The target is a BclA C-terminal domain-containing protein from Eubacteriales, and the sequence shown may be just one domain of it. Its binding site spans strands and loops, mixing aromatic and other nonpolar side chains with polar and charged ones.

Target sequence: MANGTQITLKPGYYLVSYHVSVYLRSAGFMQVTPSYNGAPHLELGIYSRTSEASTVGGSNTIVISVPSDTNFTLTYNSNAMSVEGAATVSVVKLQA

The binder is an antibody Fv, starting from: VH: QVQLLQGGAGLLKPSETLSLTCAVYGGSSYIVYWSWIRQPPGKGLEWIGEIDQYGYTLYNPSLESRISISVDTSKNQVFLRVRFVTAADTAVYFCSGKLQGEDSSDQIEIWGQGTMVTVSS VL: DIVMTQSPLSLPVTPGEPASISCRSSQSLSYRDGNDGPVWYLQKPGQAPHLLIYLGNKRASGVPGRFSGSGSGTDFTLKISRVEVEDVGVYYCMQILQLPRTFGQGTKLEIK

Predicted complex (target, then binder):
Amino acid sequence: MANGTQITLKPGYYLVSYHVSVYLRSAGFMQVTPSYNGAPHLELGIYSRTSEASTVGGSNTIVISVPSDTNFTLTYNSNAMSVEGAATVSVVKLQA
Amino acid sequence: QVQLLQGGAGLLKPSETLSLTCAVYGGSSYIVYWSWIRQPPGKGLEWIGEIDQYGYTLYNPSLESRISISVDTSKNQVFLRVRFVTAADTAVYFCSGKLQGEDSSDQIEIWGQGTMVTVSS
Amino acid sequence: DIVMTQSPLSLPVTPGEPASISCRSSQSLSYRDGNDGPVWYLQKPGQAPHLLIYLGNKRASGVPGRFSGSGSGTDFTLKISRVEVEDVGVYYCMQILQLPRTFGQGTKLEIK
Repeated sequence: MANGTQITLKPGYYLVSYHVSVYLRSAGFMQVTPSYNGAPHLELGIYSRTSEASTVGGSNTIVISVPSDTNFTLTYNSNAMSVEGAATVSVVKLQA
Repeated sequence: QVQLLQGGAGLLKPSETLSLTCAVYGGSSYIVYWSWIRQPPGKGLEWIGEIDQYGYTLYNPSLESRISISVDTSKNQVFLRVRFVTAADTAVYFCSGKLQGEDSSDQIEIWGQGTMVTVSS
Repeated sequence: DIVMTQSPLSLPVTPGEPASISCRSSQSLSYRDGNDGPVWYLQKPGQAPHLLIYLGNKRASGVPGRFSGSGSGTDFTLKISRVEVEDVGVYYCMQILQLPRTFGQGTKLEIK
């Protein structure tokens, strides 16, 4: 699983889109949380669960304001063994 | 520093309901999911179940008909109830929590101090 | 249920010497060629367990480098390259592949 995807952002406004998928080997969940501006943002995360071994995933697109240099990261958490993880992050800086 | 602090009654009679609490102390860290584990005196560990921050539970099938786990995420508290206890439920009960890390490679798991529960026969 | 079987159950060691603890699962924990494996815990006397190793071979935050995990399939090993007095306690492996999560019976490491 590609954990700790990290992108350094300079001050500005950004459109950020991310997609994650993973195969969970049993019942459980995966949770992917974006962090930026020094804090995790759980309300913007991806949460997906299954009652049996299955692929789970999701995507989200957000607009963020970056007042000073920050790292944008995706943090993966799960209660089940997972394999075949994939993540895609796209970032576009916006003009005022 | 984040800690889990356990509470609840430790001496029960058969058929009573065990009620335990587990609360986060010393910080505002996010817990991804909580688990309950028990250890009979002088014995090994048994997984009871777990609950995530959205209230979804997984239970040990051997106990599922008698237990419930619940969470109050606004107060970072988790609860365990075990109905119809018997002497076989005598054990130290632990709660644990997996913390939300800022680095995916860091695994941070904290455990409460344990609560000794004795069921008289 | 997946049964986790530890050996030895009692492990007396001399400080400074290596130690090795085996954990065998009743069915494979591996996915294809992956290095999936059990979780390892240490329960020091009078304390709650604490996490040592996850995913079979990854050290948890703050765990000394003398601890390492290895293995695949059904056979897993926790190694301590040089035992220190603070390492005494009971070591447990746990599988998280299926419900219920199950622990091995424990290995008591003690100074001889």

Binder residues carry H: or L: for the heavy or light chain, target residues have no prefix, and numbering is sequential along each chain. Every structure and binding effect here is a computer's assessment of a predicted interface, not a measurement. Each variant is made from, and compared with, the parent sequence, the best design so far.

## Variant 1

How do H:V32L and L:R101L affect complex formation? It is predicted to be strongly disfavoured, and the parent sequence stays.

In the parent, H:V32 in CDR-H1 packs against F29 and N77, while L:R101 in CDR-L3 hydrogen-bonds to the N79 backbone. Leucine may crowd the first spot and cannot donate the side-chain bond at the second. The variant has no reliable pose in which to check either idea.

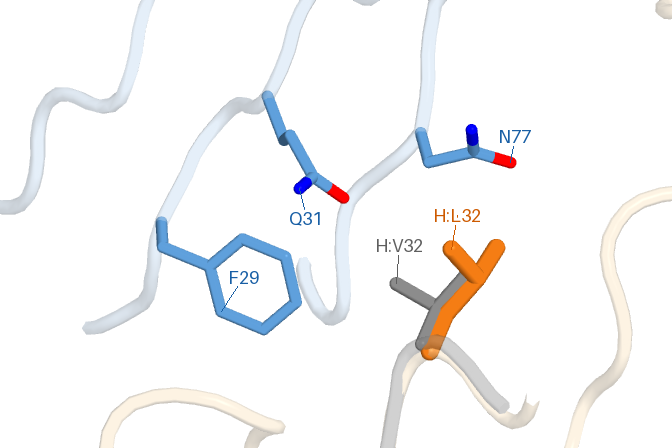
H:V32L near F29, Q31 and N77, with the old side chain gray, the new one orange and target residues blue. The close-ups each come from a single predicted structure, whose polar contacts are dashed; the text counts only contacts that most of the models share.

## Variant 2

Does the variant with H:Y33Q, H:D52Y and L:R101H gain or lose affinity? It loses a great deal of predicted affinity and is discarded.

The parent's H:Y33 lies against F29 and N79. H:D52 in CDR-H2 touches F29, hydrogen-bonds to Y47 and forms a salt bridge with R49. The replacements remove a ring, a negative charge and arginine's reach toward N79. Any could matter, but the new contacts are too uncertain to read.

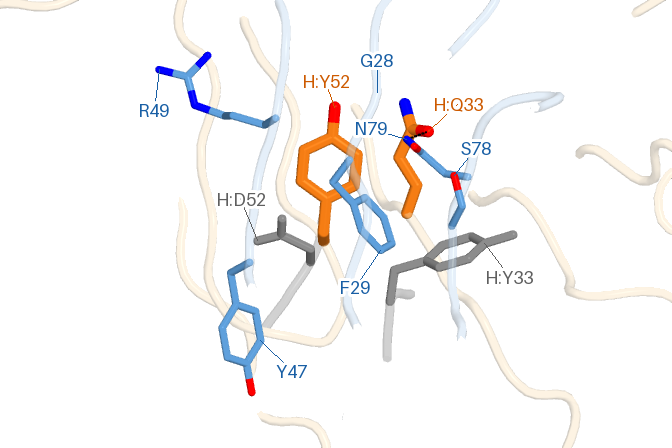
H:D52Y and H:Y33Q near F29, Y47, R49 and N79.

## Variant 3

Are H:Y33V, H:G101W and L:L97F bad news for binding? Yes, the prediction is very bad news, so the parent stands.

H:G101 in CDR-H3 only grazes T75, whereas L:L97 packs against R25 and M81 and bonds to S26 through its backbone. Added bulk at either position, or the missing H:Y33 ring, could be responsible; no dependable pose emerges.

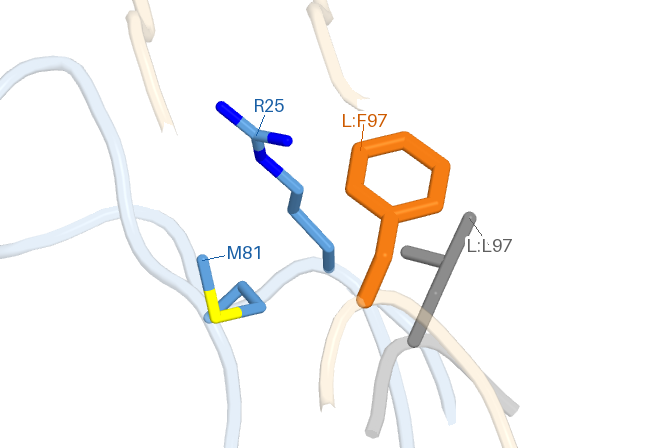
L:L97F beside R25 and M81.

## Variant 4

What happens to affinity when H:G101T and H:I108L are introduced? Predicted affinity rises, and this variant becomes the parent sequence.

H:T101 now makes a backbone hydrogen bond to T75, as does its neighbour H:E102. Threonine is less flexible than glycine and may hold CDR-H3 against this strand. Position H:108 has no steady target contact before or after, though an indirect contribution remains possible.

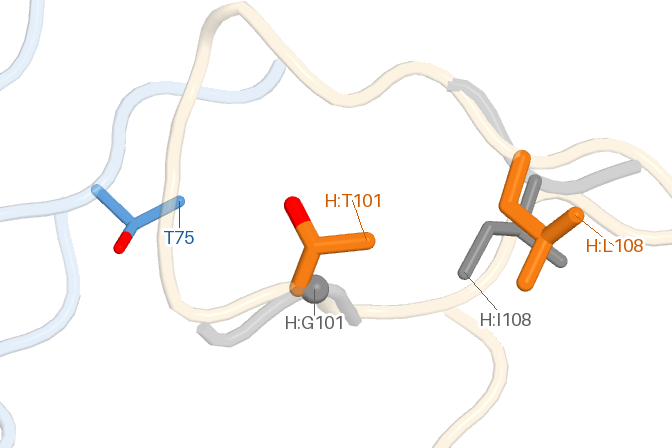
H:G101T and H:I108L, with target residue T75.

## Variant 5

Does the binder bind better with H:Y33R, H:Y54F and L:R101W? No, it is predicted to bind far worse, and all three are dropped.

H:Y54 packs against Y47, which phenylalanine could plausibly do too. The harsher changes put a charge beside F29 and a bulky ring where arginine bonds to N79. Without a trustworthy pose, these are only suspects.

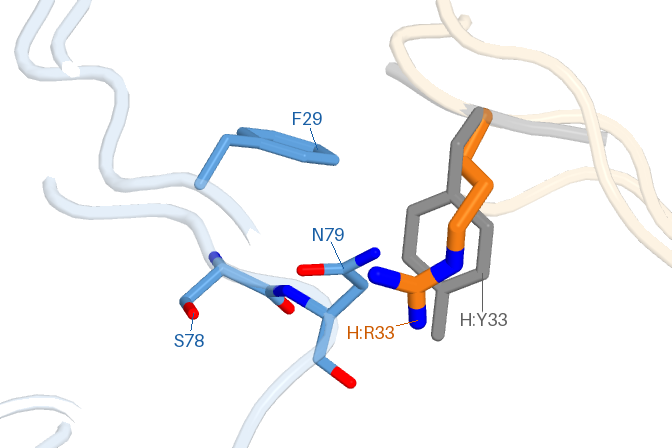
H:Y33R laid onto the parent's pose, near F29, S78 and N79.

## Variant 6

How do H:Y30F, H:E102R and H:S105H affect complex formation? It is predicted to be about unchanged, so the parent is retained.

H:F30 packs against L42 as tyrosine does, suggesting that the hydroxyl is dispensable. H:R102 keeps the backbone bond to T75, adds one to T73, and reaches G38 with packing and a hydrogen bond. Position H:105 makes no steady contact either way. The extra contacts bring no evident net benefit.

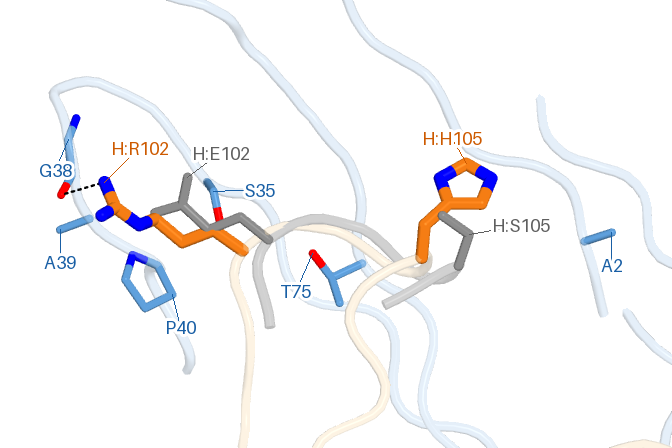
H:E102R and H:S105H, with G38, A39, P40 and T75.

## Variant 7

Do H:Y33F, H:Q100R and L:I96G gain or lose affinity for the binder? They lose predicted affinity and are not kept.

H:F33 preserves the packing on F29 and N79. H:Q100 touches T33 and hydrogen-bonds to N77, but arginine only packs against P40 and N77. Glycine at L:96 gives up most of isoleucine's contact with M81. The lost bond and lost nonpolar packing are both plausible costs.

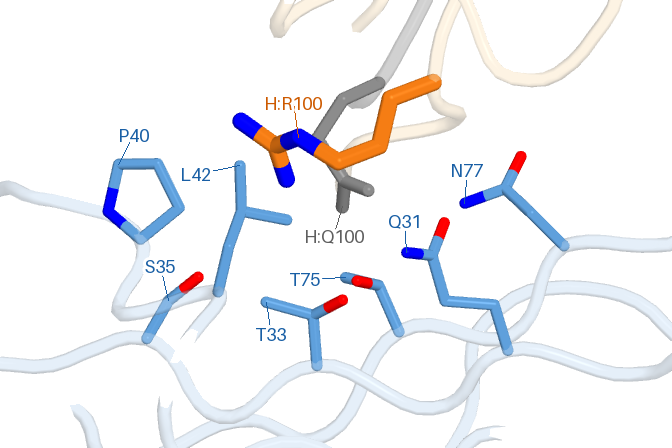
H:Q100R near T33, P40 and N77.

## Variant 8

Are H:L58Y, H:D103G and L:G34S bad news for binding? No, they are predicted to be good news, and all three enter the parent sequence.

Leucine at H:58 only brushes A27 and N79, while tyrosine lays its broad ring against G28 and F29. H:G103 loses a faint contact with T75, and L:S34 gains one with V83. Elsewhere, H:Y30 picks up P40 and H:Q100 picks up T75, although H:E102 loses its backbone bond. The added packing may explain the gain, but no replacement is tested alone.

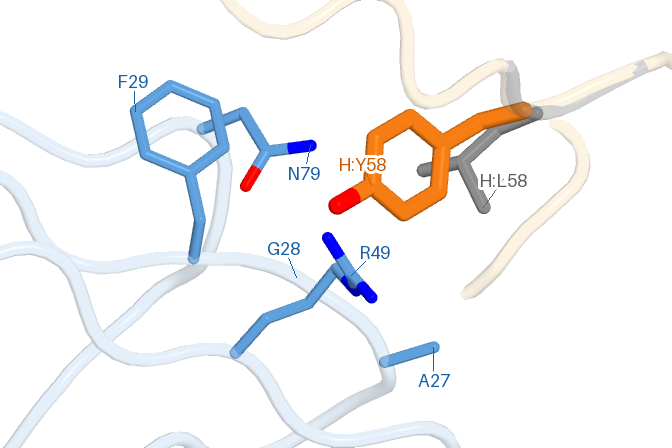
H:L58Y near A27, G28, F29 and N79.

## Variant 9

What happens to affinity with H:Y33V, L:I96T and L:L97R? Predicted affinity falls, and the parent stays.

H:V33 still touches F29 but no longer N79, and L:T96 scarcely reaches M81. L:R97 loses leucine's packing and its backbone bond to S26, and brings a positive charge close to R25. Thinner packing and charge repulsion probably both count against it.

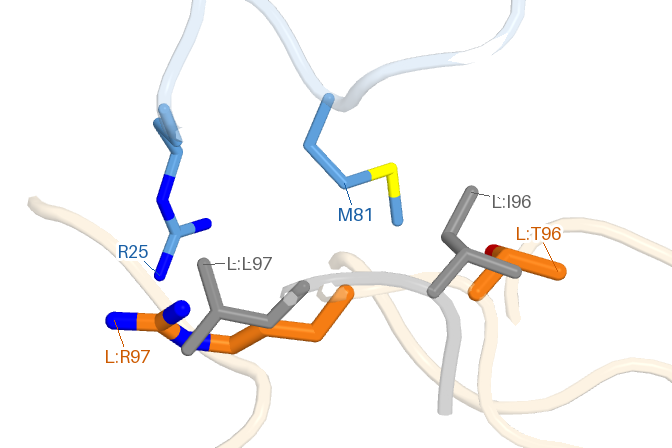
L:L97R and L:I96T beside R25 and M81.

## Variant 10

Does the binder bind better with H:Y54T and H:K98S? No, predicted binding is worse, and neither is kept.

H:T54 still packs against Y47, though threonine offers less surface than tyrosine. H:K98 lightly touches N77 and S78 in this parent, and the shorter serine has no steady contact. Reduced reach may be the cost, but the contact changes are too modest to settle it.

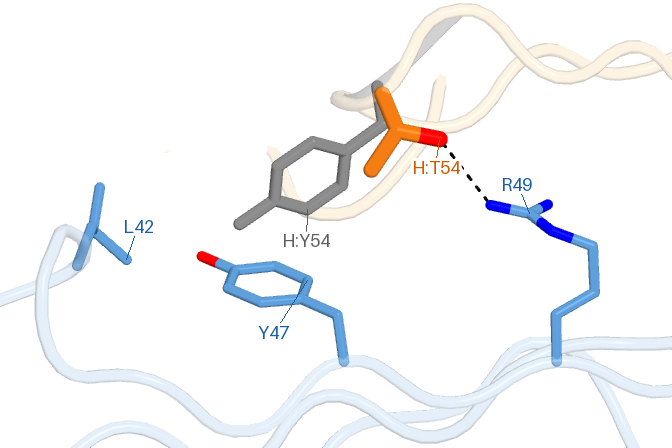
H:Y54T near L42, Y47 and R49.

## Variant 11

How do H:Q53N, H:Y54K and L:L99F affect complex formation? It is predicted to be favoured, making this the new parent sequence.

H:N53 keeps the hydrogen bond to Q31 with a shorter amide. H:K54 still packs against Y47, so a long side chain can evidently stand in for the ring. L:F99 keeps a faint contact with A27 and adds one with N79, while H:E102 loses its packing on P40. These small shifts do not clearly explain the gain.

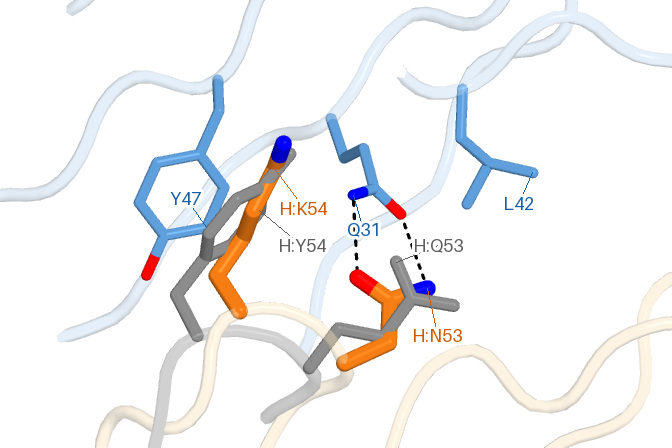
H:Y54K and H:Q53N near Q31, L42 and Y47.

## Variant 12

Does the variant with H:N53G, L:G37S and L:L97F gain or lose affinity? It is predicted to lose affinity and is set aside.

H:G53 forfeits the Q31 bond, and L:S37 loses a slight contact with M81. L:F97 packs against R25 and bonds to it through the backbone, but leaves M81 and S26. In CDR-L1, R25 loses its backbone bonds from L:L29 and L:S30 and its salt bridge with L:D36. New packing by L:Y31 on M81 and L:F99 on N79 apparently cannot compensate.

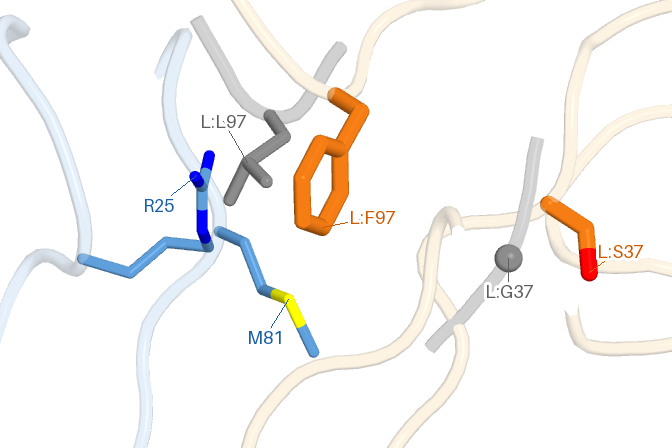
L:L97F and L:G37S beside R25 and M81.

## Variant 13

Are H:Y30D and L:R32E bad news for binding? Yes, according to the prediction, so the parent remains.

H:D30 touches L42 but loses P40, and a small charged group is a poor match for that nonpolar patch. Reversing the charge at L:32 removes the salt bridge with E84. H:Q100 also loses its packing on T75. Either replacement could account for the decline.

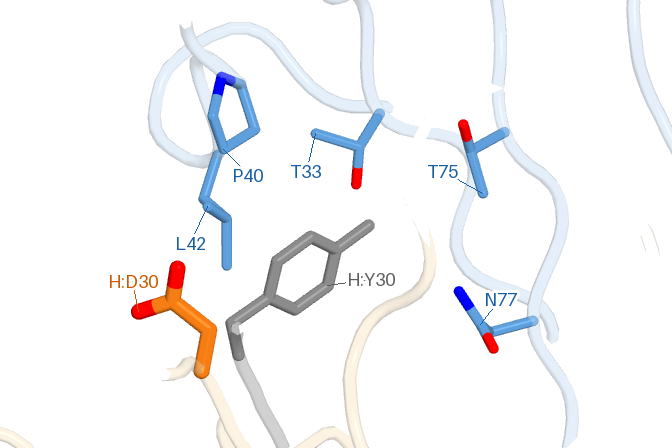
H:Y30D near P40, L42 and T75.

## Variant 14

What happens to affinity when H:S105K and L:Y31M are introduced? Predicted affinity falls sharply, and both are rejected.

In the parent, H:S105 touches N3, and L:Y31 packs against R25 and V83. Methionine lacks the flat ring that may support R25, while lysine adds length and charge near N3. No credible pose is found, so the cause stays open.

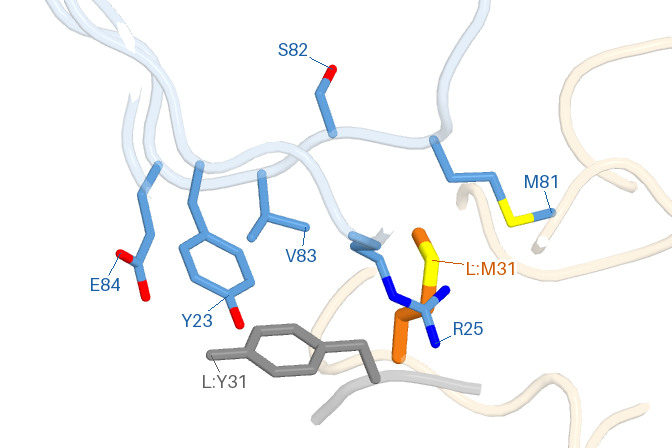
L:Y31M laid onto the parent's pose, near R25, V83 and E84.

## Variant 15

Does the binder bind better with H:Y33V and L:S34E? No, it is predicted to bind worse, and the parent is unchanged.

L:E34 packs against V83 more fully than serine does, though it adds a negative charge near the target's E84 loop. H:V33 again keeps F29 but loses N79, suggesting that valine is too short to span both.

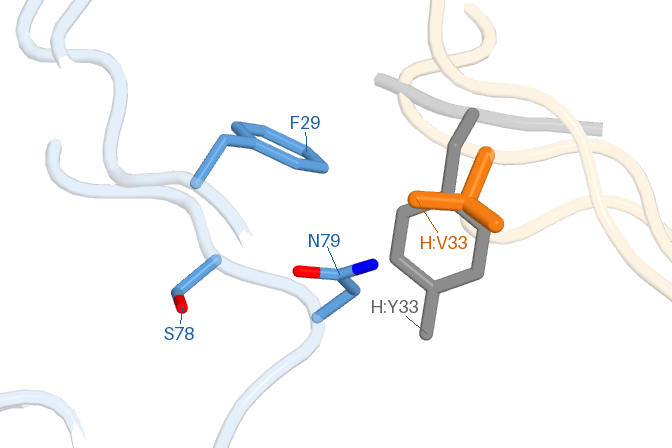
H:Y33V near F29, S78 and N79.

## Variant 16

How do H:K98R, H:E102M and H:S104L affect complex formation? It is predicted to stay about the same, so none is carried forward.

H:R98 hydrogen-bonds to N77, whereas lysine bonds to the S78 backbone. H:M102 extends the packing from G38 to S35, A39 and P40, and H:L104 trades a faint N3 contact for packing on G4. H:Y56 gains Y47, and H:Y58 bonds to R49. However, H:Q100 gives up its N77 bond and T75 packing for a bond to T33. Gains and losses appear to cancel.

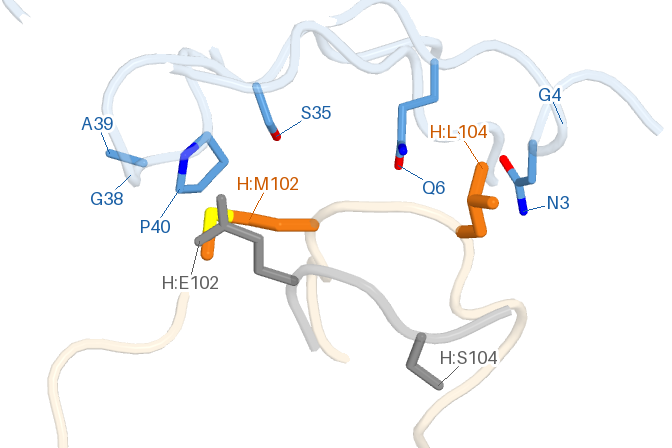
H:E102M and H:S104L near N3, G4, S35, G38, A39 and P40.

## What the predictions favour

The best design is variant 11, with a confidently modelled interface and far better predicted binding than the start. It carries H:Q53N, H:Y54K, H:L58Y, H:G101T, H:D103G, H:I108L, L:G34S and L:L99F.

Its sequence is: VH: QVQLLQGGAGLLKPSETLSLTCAVYGGSSYIVYWSWIRQPPGKGLEWIGEIDNKGYTYYNPSLESRISISVDTSKNQVFLRVRFVTAADTAVYFCSGKLQTEGSSDQLEIWGQGTMVTVSS VL: DIVMTQSPLSLPVTPGEPASISCRSSQSLSYRDSNDGPVWYLQKPGQAPHLLIYLGNKRASGVPGRFSGSGSGTDFTLKISRVEVEDVGVYYCMQILQFPRTFGQGTKLEIK

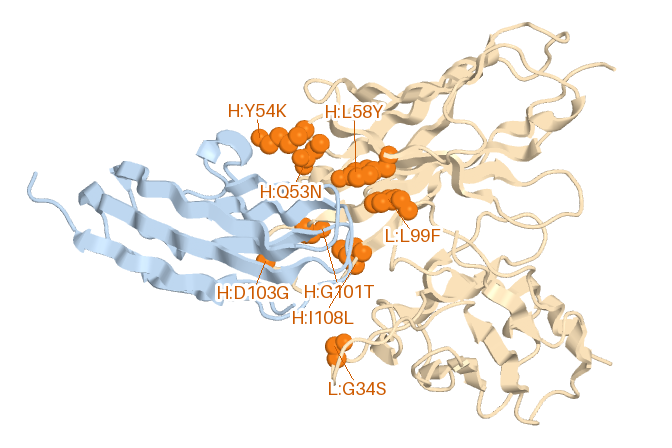
The final complex, with the target pale blue, the binder pale orange and side chains that differ from the start as orange spheres.

Because replacements always come in groups, the preferences at single positions are inferences. Around F29 and N79, the predictions favour compact H:V32, aromatic side chains at H:33 and H:58, and hydrogen bonds from H:E50 and L:R101. Every variant replacing H:Y33 fares worse, even with phenylalanine, and every one replacing L:R101 fares far worse.

The favoured design also has amides at H:53 and H:100 for Q31 and N77, H:D52 and a long H:54 side chain for Y47, and a ring at H:30 for P40 and L42. Threonine at H:101 may steady CDR-H3, and a long, positive side chain suits H:98. Position H:102 tolerates varied chemistry, with no clear reward for extra contacts.

On the light chain, the predictions favour aromatic L:Y31 and acidic L:D36 at R25, positive L:R32 opposite E84, and aliphatic L:I96 and L:L97 against M81. They argue against shrinking the packing residues, placing like charges beside R25 or E84, and adding bulk that may disturb the bonds around R25.